# Side-chain substitutions at an antibody interface with a DUF1805 protein

The target is a DUF1805 domain-containing protein from Massilicoli timonensis, possibly a single domain of it. Its site spans helix, strand and loop, combining a set of glutamates with an uncharged, partly hydrophobic patch.

Target sequence: MKTMQLHGEYFIAVTIRLPHNEIRLITCTHGILCTAQFSVSFTQEHRSQCVMAIVEQGDSFEELLESQIISCTAAAAAKGITVGMSGEEALFGMFS

Starting antibody Fv: VH: EVQLQQSGTVLARPGASVKMSCEASGYTLTSSFMHWLKKRPGQGLEWIGTIVLSNGQTSYNQRFKGKAKLTAVTSTSTAYMELSSLTNEDSAVYYCTRPDSTRKSAFSLAYWGQGTTLTVSS VL: DIQMTQTTSSLSASLGDRVTISCRASQDIRNRLTWYQQKPDGTVKLLIYYTDNLESGVPSRFSGSGSGTDYSLTISNLEQEDVANYFCQQSRGGIYTFGGGTKLEIK

The predicted pose of the binder on its target:
């Protein structure tokens, strides 16, 4: 886990190393930007309580931030986060 | 090379509905996004909406909510747009477009269909 | 909505000239600006993405610049094949709006 600073705000960048894969996500107290692969580890009940924005792939933290989100949770949508935003735009939408 | 093949010209009457298609072929893209655009003579392009082909999620321009409905069949790599309650204002050329990556170019329209002409007349 | 304005609707220049086409946004679009070339036959080609990144296969005589609300496409050493309509697009927030285009003709 590493602290990441973007435009004056602090985030936690997480890499989970698996035998043949790596999973990356960026999180803060307001929500999570993650991949489709990681999102399936949450139950539907947990996702309904969580502000999540989901991209297809995250082979780097730059890819997470620059990619378009393919889905988001209802809690994220309530904050104005929509499909087609960049990951960075979605992350900052979590603060609203 | 990626190709987007759109369905043919449509003639329709006011009040009707039309459904047009966009089929992707060629090399596999890394992006699941398909965008739909409207072009009227003498006017600029308008973005209608976006569909994610892998999960069917959509985002619409507010001006087209209730007018356009986007769907997709992932197994055939085909997106559909249905326009309802047609008026003369819906007469236009409609394009489907796709990006070729998920990075900075993901927000750019790299591949364009040939367009589908819709004419609404009484 | 963020409106994109191209105030010049047509432009005439000579072979070998350098021209600049402008595009202005109604609010800051944070460099999320793309340029397209539409040939007379209607085909559309992506030229420049994210303000100044040249798309693969596009001649280096095309370049982009700008920030905030003001963006430009520059074409150096004009060639006959550059006869086309050039339009911009912004994508901030995953919402797309387009400039009205600038037709380039060579006399």
């Amino acid at each position: 886990m590493k602290t990441m600073q973007l435009h004056g705000e602090y985030f936690i960048a997480v890499t989970i190393r698996l035998p043949h894969n790596e999973i990356r996500l960026i999180t803060c107290t307001h929500g999570i930007l993650c991949t489709a692969q990681f999102s399936v580890s949450f139950t539907q009940e947990h996702r309904s309580q969580c502000v999540m924005a989901i991209v297809e792939q995250g082979d780097s933290f730059e890819e997470l931030l620059e990619s378009q989100i393919i889905s988001c949770t209802a809690a994220a949508a309530a904050k104005g986060i929509t499909v087609g935003m960049s990951g960075e735009e979605a992350l900052f939408g979590m603060f609203s | 090379e990626v190709q987007l093949q759109q369905s043919g010209t449509v003639l329709a009457r006011p009040g009707a509905s039309v459904k047009m298609s966009c089929e992707a072929s060629g090399y596999t893209l890394t992006s699941s996004f398909m965008h739909w655009l409207k072009k009227r003579p003498g006017q600029g392009l308008e973005w209608i909406g976006t569909i994610v082909l892998s999960n069917g999620q959509t985002s619409y321009n507010q001006r087209f909510k209730g007018k356009a409905k986007l769907t997709a069949v992932t197994s055939t790599s085909t997106a559909y747009m249905e326009l309802s309650s047609l008026t003369n204002e819906d007469s236009a050329v409609y394009y489907c477009t796709r990006p070729d990556s998920t990075r900075k170019s993901a927000f750019s329209l790299a591949y364009w269909g040939q367009g589908t002409t819709l004419t609404v007349s009484s | 909505d963020i409106q994109m304005t191209q105030t010049t609707s047509s432009l005439s220049a000579s072979l070998g000239d350098r021209v600049t086409i402008s595009c202005r946004a109604s609010q800051d679009i944070r460099n999320r600006l793309t340029w397209y070339q539409q040939k007379p036959d209607g085909t559309v080609k992506l030229l420049i993405y994210y303000t100044d990144n040249l798309e693969s296969g596009v001649p280096s005589r095309f370049s982009g610049s700008g920030s905030g609300t003001d963006y430009s496409l520059t074409i150096s050493n004009l060639e006959q094949e550059d006869v086309a309509n050039y339009f911009c697009q912004q994508s901030r927030g995953g919402i797309y709006t387009f400039g009205g285009g600038t037709k380039l003709e060579i006399k």

All structures and binding effects described here are computed, not measured. Numbering is sequential along each chain. The prefixes H: and L: mark the binder's heavy and light chains, and target residues have no prefix.

Each mutant is built from and compared with the reference, meaning the best design so far. In the starting design, the heavy-chain loops cover Gln68, Ile70, Val83 and Met85, while light-chain arginines pair with Glu88 and Glu89.

## CDR-L3 and the heavy-chain loops around Gln68

The first mutant is L:Gly94→Leu + L:Tyr96→Leu, and the predicted verdict is a large loss. In the reference, L:Gly94 grazes Gly84, Met85 and Glu89, and L:Tyr96 hydrogen-bonds to Gln68. The mutant cannot be placed reliably on the target. Leucine cannot supply the tyrosine's hydrogen bond and may be too bulky at L:94.

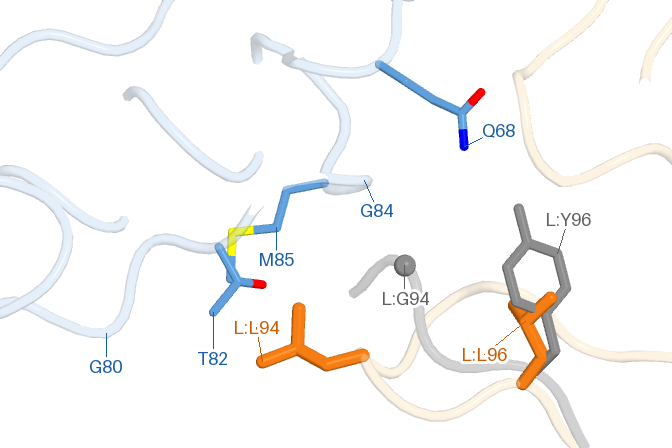
L:Gly94→Leu + L:Tyr96→Leu is overlaid on the reference pose near Gln68, Gly84 and Met85, with old side chains gray, new ones orange and target residues blue. Here and below, any dashes link polar atoms that lie close in one sampled model; the text goes by what most predictions agree on, which may be fewer bonds.

Under H:Thr58→Leu + L:Gly94→Leu, predicted binding is far worse. H:Thr58 in CDR-H2 only brushes Val83, and no dependable complex emerges for the mutant. L:Tyr96 is intact this time, so crowding at L:94 is a plausible shared cause, though it is not isolated.

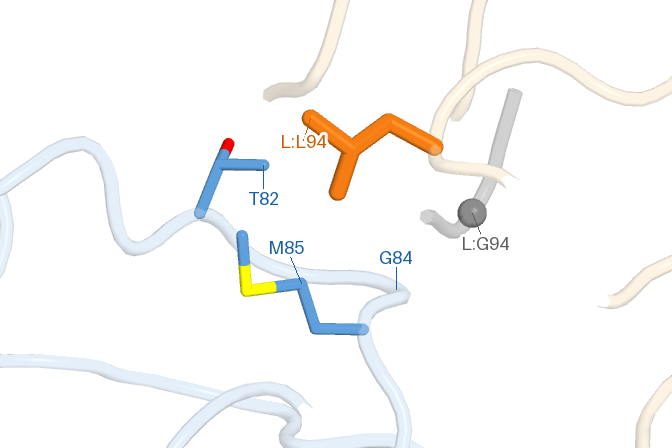
L:Gly94→Leu is shown beside Thr82, Gly84 and Met85.

When H:Asn55→Tyr + H:Lys104→Thr + H:Phe107→Val enters the reference, modelled binding is greatly weakened. Beforehand, H:Asn55 in CDR-H2 hydrogen-bonds to the Ile70 backbone. In CDR-H3, H:Lys104 rests against Glu66 and H:Phe107 against Gln68, Met85 and Ser86. The new geometry is uncertain, but threonine and valine may be too short to reach these partners.

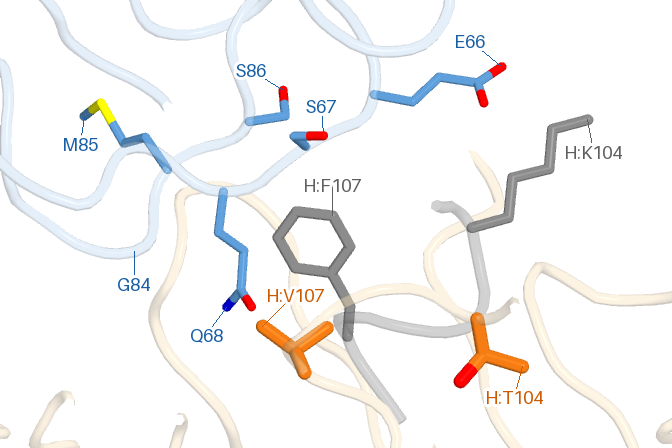
H:Lys104→Thr + H:Phe107→Val is overlaid on the reference pose near Glu66, Gln68 and Met85.

The H:Ser59→Tyr + L:Arg30→Lys mutant is expected to bind much less strongly than the reference. H:Ser59 skims Val83, while L:Arg30 in CDR-L1 hydrogen-bonds to His7 and forms a salt bridge with Glu88. The mutant's contacts are unresolved. Lysine keeps the charge without arginine's branched hydrogen-bonding group, and tyrosine may crowd Val83.

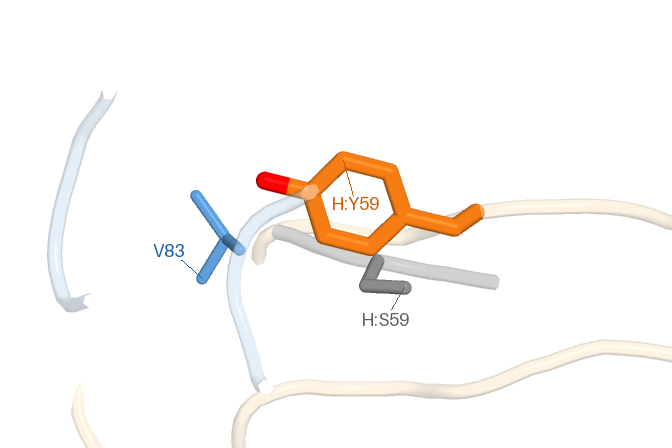
H:Ser59→Tyr is shown beside Val83.

The computed verdict on H:Ser32→Asp + L:Gly93→Ile is sharply reduced binding. H:Ser32 in CDR-H1 lightly touches Glu56, and the L:Gly93 backbone hydrogen-bonds to Glu89. With no reliable mutant structure, repulsion between aspartate and Glu56 and strain from the branched isoleucine remain possibilities.

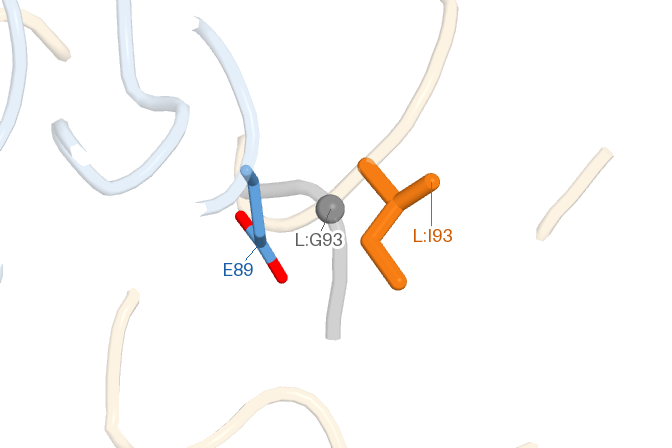
L:Gly93→Ile is shown beside Glu89.

For H:Asn55→Arg + H:Arg103→Lys, the prediction is a large loss. H:Arg103 in CDR-H3 has only marginal contact with Glu66 here, and the mutant finds no clear placement. A long arginine at H:55 may be unable to reproduce asparagine's short link to the Ile70 backbone.

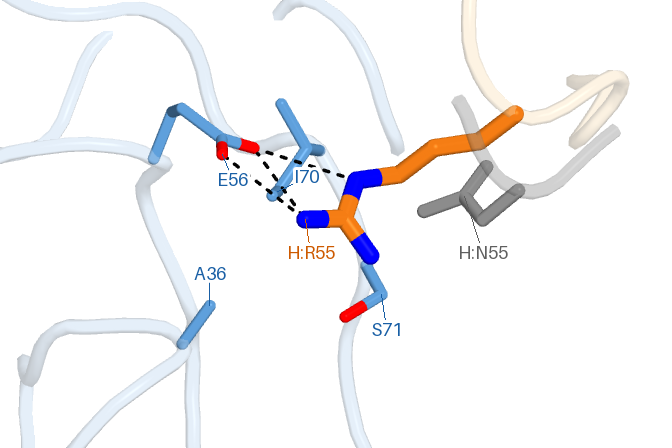
H:Asn55→Arg is shown with Glu56, Ile70 and Ser71.

Under H:Ser32→Glu + L:Gly93→Ser, computed binding is far worse. No trustworthy pose results. An acid again replaces the serine near Glu56, and even a small side chain at L:93 could disturb the backbone bond to Glu89.

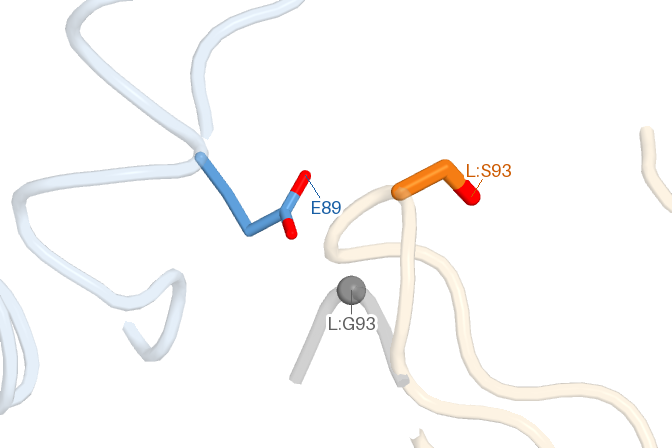
L:Gly93→Ser is shown beside Glu89.

## The heavy-chain face from Glu56 to Val83

Introducing H:Ser32→Asn + H:Lys104→His + H:Phe107→His weakens predicted binding. H:Asn32 grazes Glu56 as serine does, but H:His104 hardly reaches Glu66, and H:His107 keeps Gln68 while losing Met85 and Ser86. The smaller, more polar ring probably covers this patch less well. A new hydrogen bond from H:Gln57 to Ser71 and packing of H:Ala106 against Gln68 apparently do not compensate.

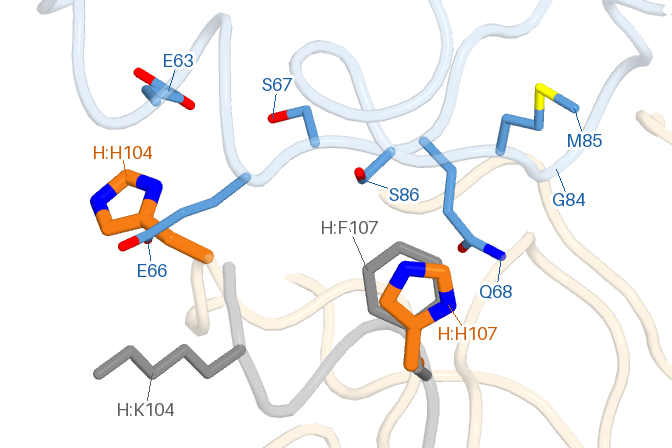
H:Lys104→His + H:Phe107→His is shown with Glu66, Gln68, Met85 and Ser86.

The H:Phe33→Leu + H:Gln57→Leu + H:Lys104→Arg mutant is predicted to bind more strongly and becomes the reference. In CDR-H1, H:Leu33 keeps the phenylalanine's contact with Gln68 but gives up Ile70. H:Leu57 lies against Ser71 and Val83 as glutamine does, offering the valine a more hydrophobic partner. H:Arg104 still rests on Glu66 and adds a salt bridge to it. Elsewhere, H:Val52 gains contact with Val83, H:Ala106 with Gln68 and H:Phe107 with Ser67. Both packing and charge pairing may contribute, and no single substitution can be credited.

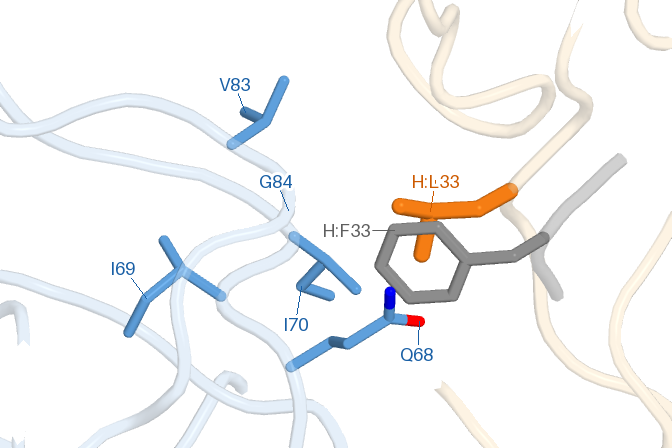
H:Phe33→Leu is shown with Gln68, Ile70 and Val83.

The modelled verdict on H:Ser32→Tyr + H:Ser54→Lys is improved binding, and both substitutions are carried forward. H:Ser32 by now hydrogen-bonds to Glu56, whereas tyrosine makes no lasting target contact. In CDR-H2, lysine replaces an unengaged serine and forms a salt bridge with Glu56. Trading a neutral partner for a charged one plausibly suits this glutamate.

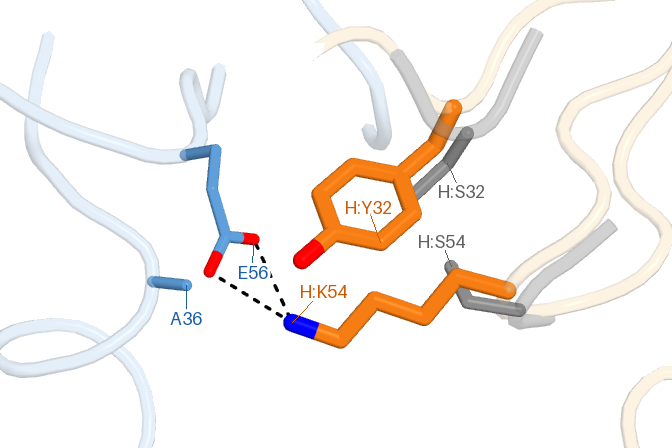
H:Ser32→Tyr + H:Ser54→Lys is shown with Ala36 and Glu56.

## CDR-H3 and CDR-L3 between Glu66 and Glu89

H:Phe107→Tyr + L:Gly93→Asp returns a large predicted loss. The binder shifts, and H:Tyr107 retains Ser86 but leaves Gln68 and Met85, perhaps because its hydroxyl fits poorly. L:Asp93 preserves the backbone bond to Glu89 yet brings a negative charge close to it, which is probably repulsive.

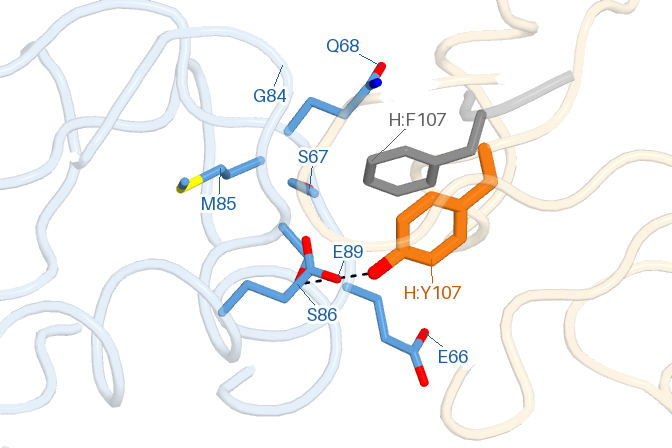
H:Phe107→Tyr is shown with Gln68, Met85 and Ser86.

Under H:Tyr32→Asn + H:Arg104→His + H:Phe107→His, expected binding is far worse. H:Tyr32 has no stable contact to lose, and the mutant's position is indeterminate. Histidine, being mostly neutral, is unlikely to sustain the H:Arg104 salt bridge to Glu66, and at H:107 it covers less of the target in the earlier histidine mutant.

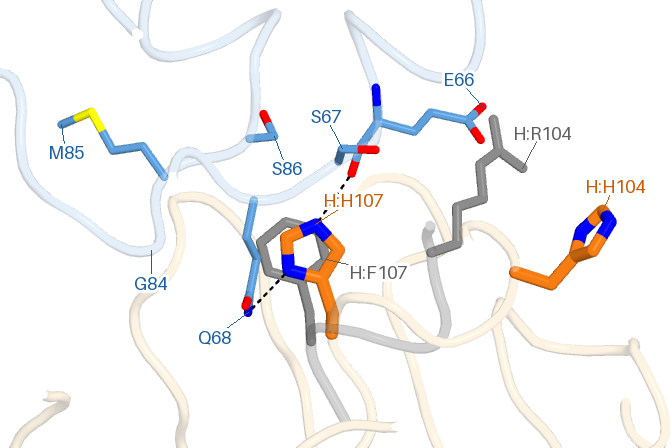
H:Arg104→His + H:Phe107→His is shown with Glu66, Gln68 and Met85.

When H:Arg103→Ala + L:Gly94→Asn is introduced, computed binding falls steeply. In this reference H:Arg103 forms a salt bridge with Glu66, which alanine cannot make. Asparagine may also crowd Gly84 and Met85, although there is no reliable pose to confirm this.

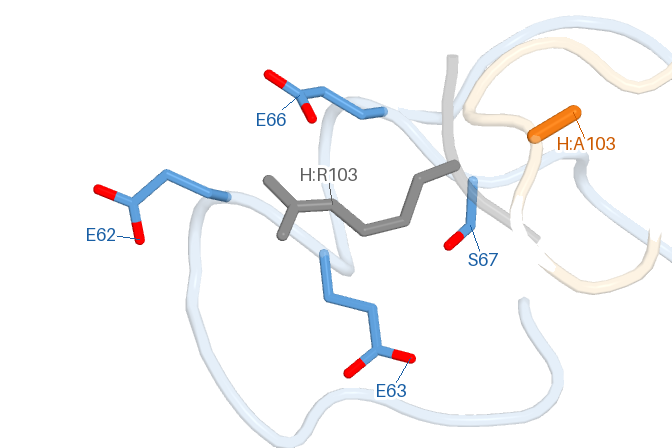
H:Arg103→Ala is overlaid on the reference pose near Glu62, Glu63 and Glu66.

The H:Arg103→Lys + H:Phe107→Lys mutant is modelled as binding far less strongly. Its contacts cannot be assigned. Lysine could in principle still pair with Glu66 from H:103, but at H:107 it puts a flexible, charged chain in place of the ring covering Gln68, Met85 and Ser86.

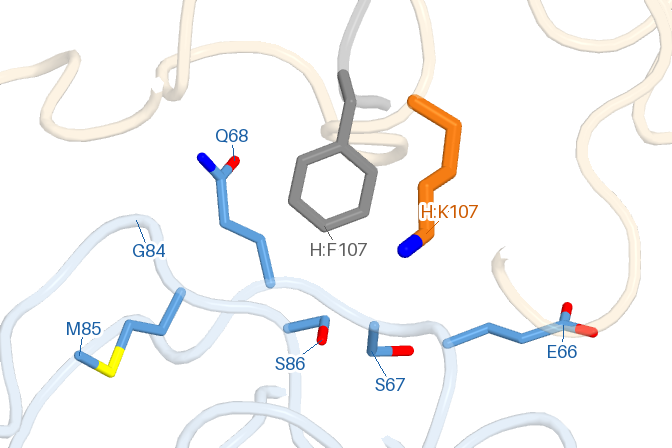
H:Phe107→Lys is shown with Gln68, Met85 and Ser86.

## The loops near Glu56 and Glu89

The predicted verdict on H:Leu29→Phe + L:Arg92→Gln is improved binding, making this mutant the reference. Neither side chain at H:29 in CDR-H1 steadily touches the target, and both at L:92 in CDR-L3 merely skim Glu89. H:Lys54 gains packing against Glu56, while the H:Arg104 salt bridge to Glu66 and a backbone hydrogen bond from H:Ala106 to Gln68 disappear. These contacts do not explain the gain.

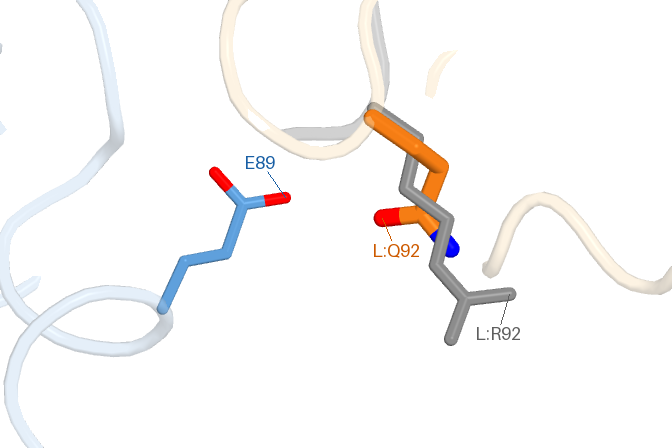
L:Arg92→Gln is shown beside Glu89.

For H:Ser59→Asp + L:Arg32→His + L:Gly93→Asn, the computed result is a large loss. H:Ser59 brushes Thr82 and Val83, and L:Arg32 in CDR-L1, initially salt-bridged to Glu89, now only grazes it and Ser86. The mutant has no well-defined pose. A more negative binder may suit this acidic site poorly, and asparagine may distort the L:93 backbone bond to Glu89.

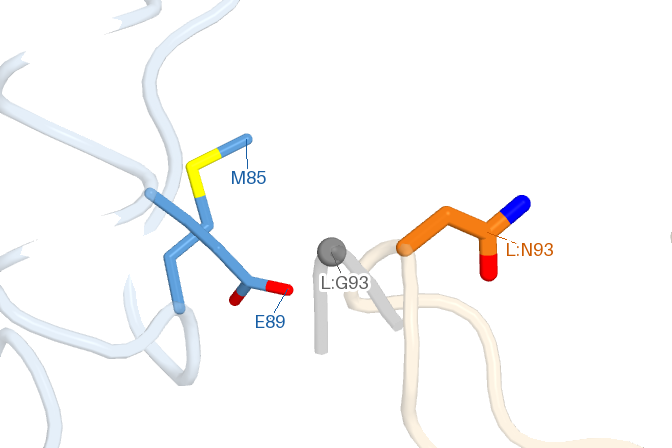
L:Gly93→Asn is overlaid on the reference pose near Met85 and Glu89.

Under H:Asn55→Phe + L:Gly93→Ala, predicted binding is far worse. The mutant cannot be positioned with confidence. Phenylalanine has no side-chain group to hydrogen-bond with the Ile70 backbone, and alanine may restrict the loop shape that reaches Glu89.

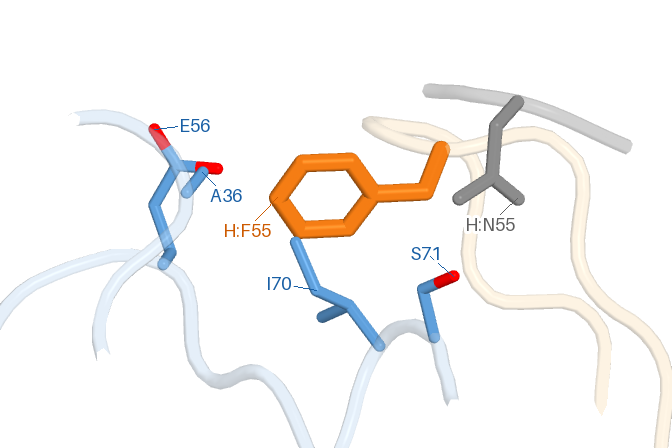
H:Asn55→Phe is overlaid on the reference pose near Glu56, Ile70 and Ser71.

## The whole interface

The best design carries H:Leu29→Phe + H:Ser32→Tyr + H:Phe33→Leu + H:Ser54→Lys + H:Gln57→Leu + H:Lys104→Arg + L:Arg92→Gln. It is predicted to bind far better than the starting design, and its interface is modelled with confidence.

Final sequences: VH: EVQLQQSGTVLARPGASVKMSCEASGYTFTSYLMHWLKKRPGQGLEWIGTIVLKNGLTSYNQRFKGKAKLTAVTSTSTAYMELSSLTNEDSAVYYCTRPDSTRRSAFSLAYWGQGTTLTVSS VL: DIQMTQTTSSLSASLGDRVTISCRASQDIRNRLTWYQQKPDGTVKLLIYYTDNLESGVPSRFSGSGSGTDYSLTISNLEQEDVANYFCQQSQGGIYTFGGGTKLEIK

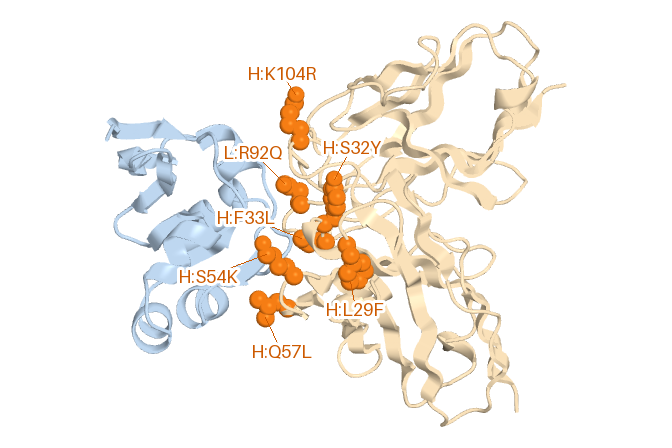
The final complex shows the target in pale blue and the binder in pale orange, with side chains that differ from the start as orange spheres.

The predictions favor nonpolar side chains over the uncharged patch: H:Phe107 on Gln68, Met85 and Ser86, H:Leu33 and H:Ala106 on Gln68, H:Val52 on Ile70 and Val83, and H:Leu57 on Ser71 and Val83. At the glutamates facing the heavy chain they favor long, positive side chains, with H:Lys54 pairing with Glu56, H:Arg103 pairing with Glu66 and lying against Glu63, and H:Arg104 resting on Glu66. Hydrogen bonds from H:Asn55 to the Ile70 backbone, L:Tyr96 to Gln68 and the L:Gly93 backbone to Glu89 complete the interface.

The predictions disfavor replacing the glycines at L:93 and L:94, placing acids beside Glu56 or Glu89, enlarging H:55, or making H:107 smaller or more polar. Because every mutant combines substitutions, each of these preferences is an inference from recurring patterns.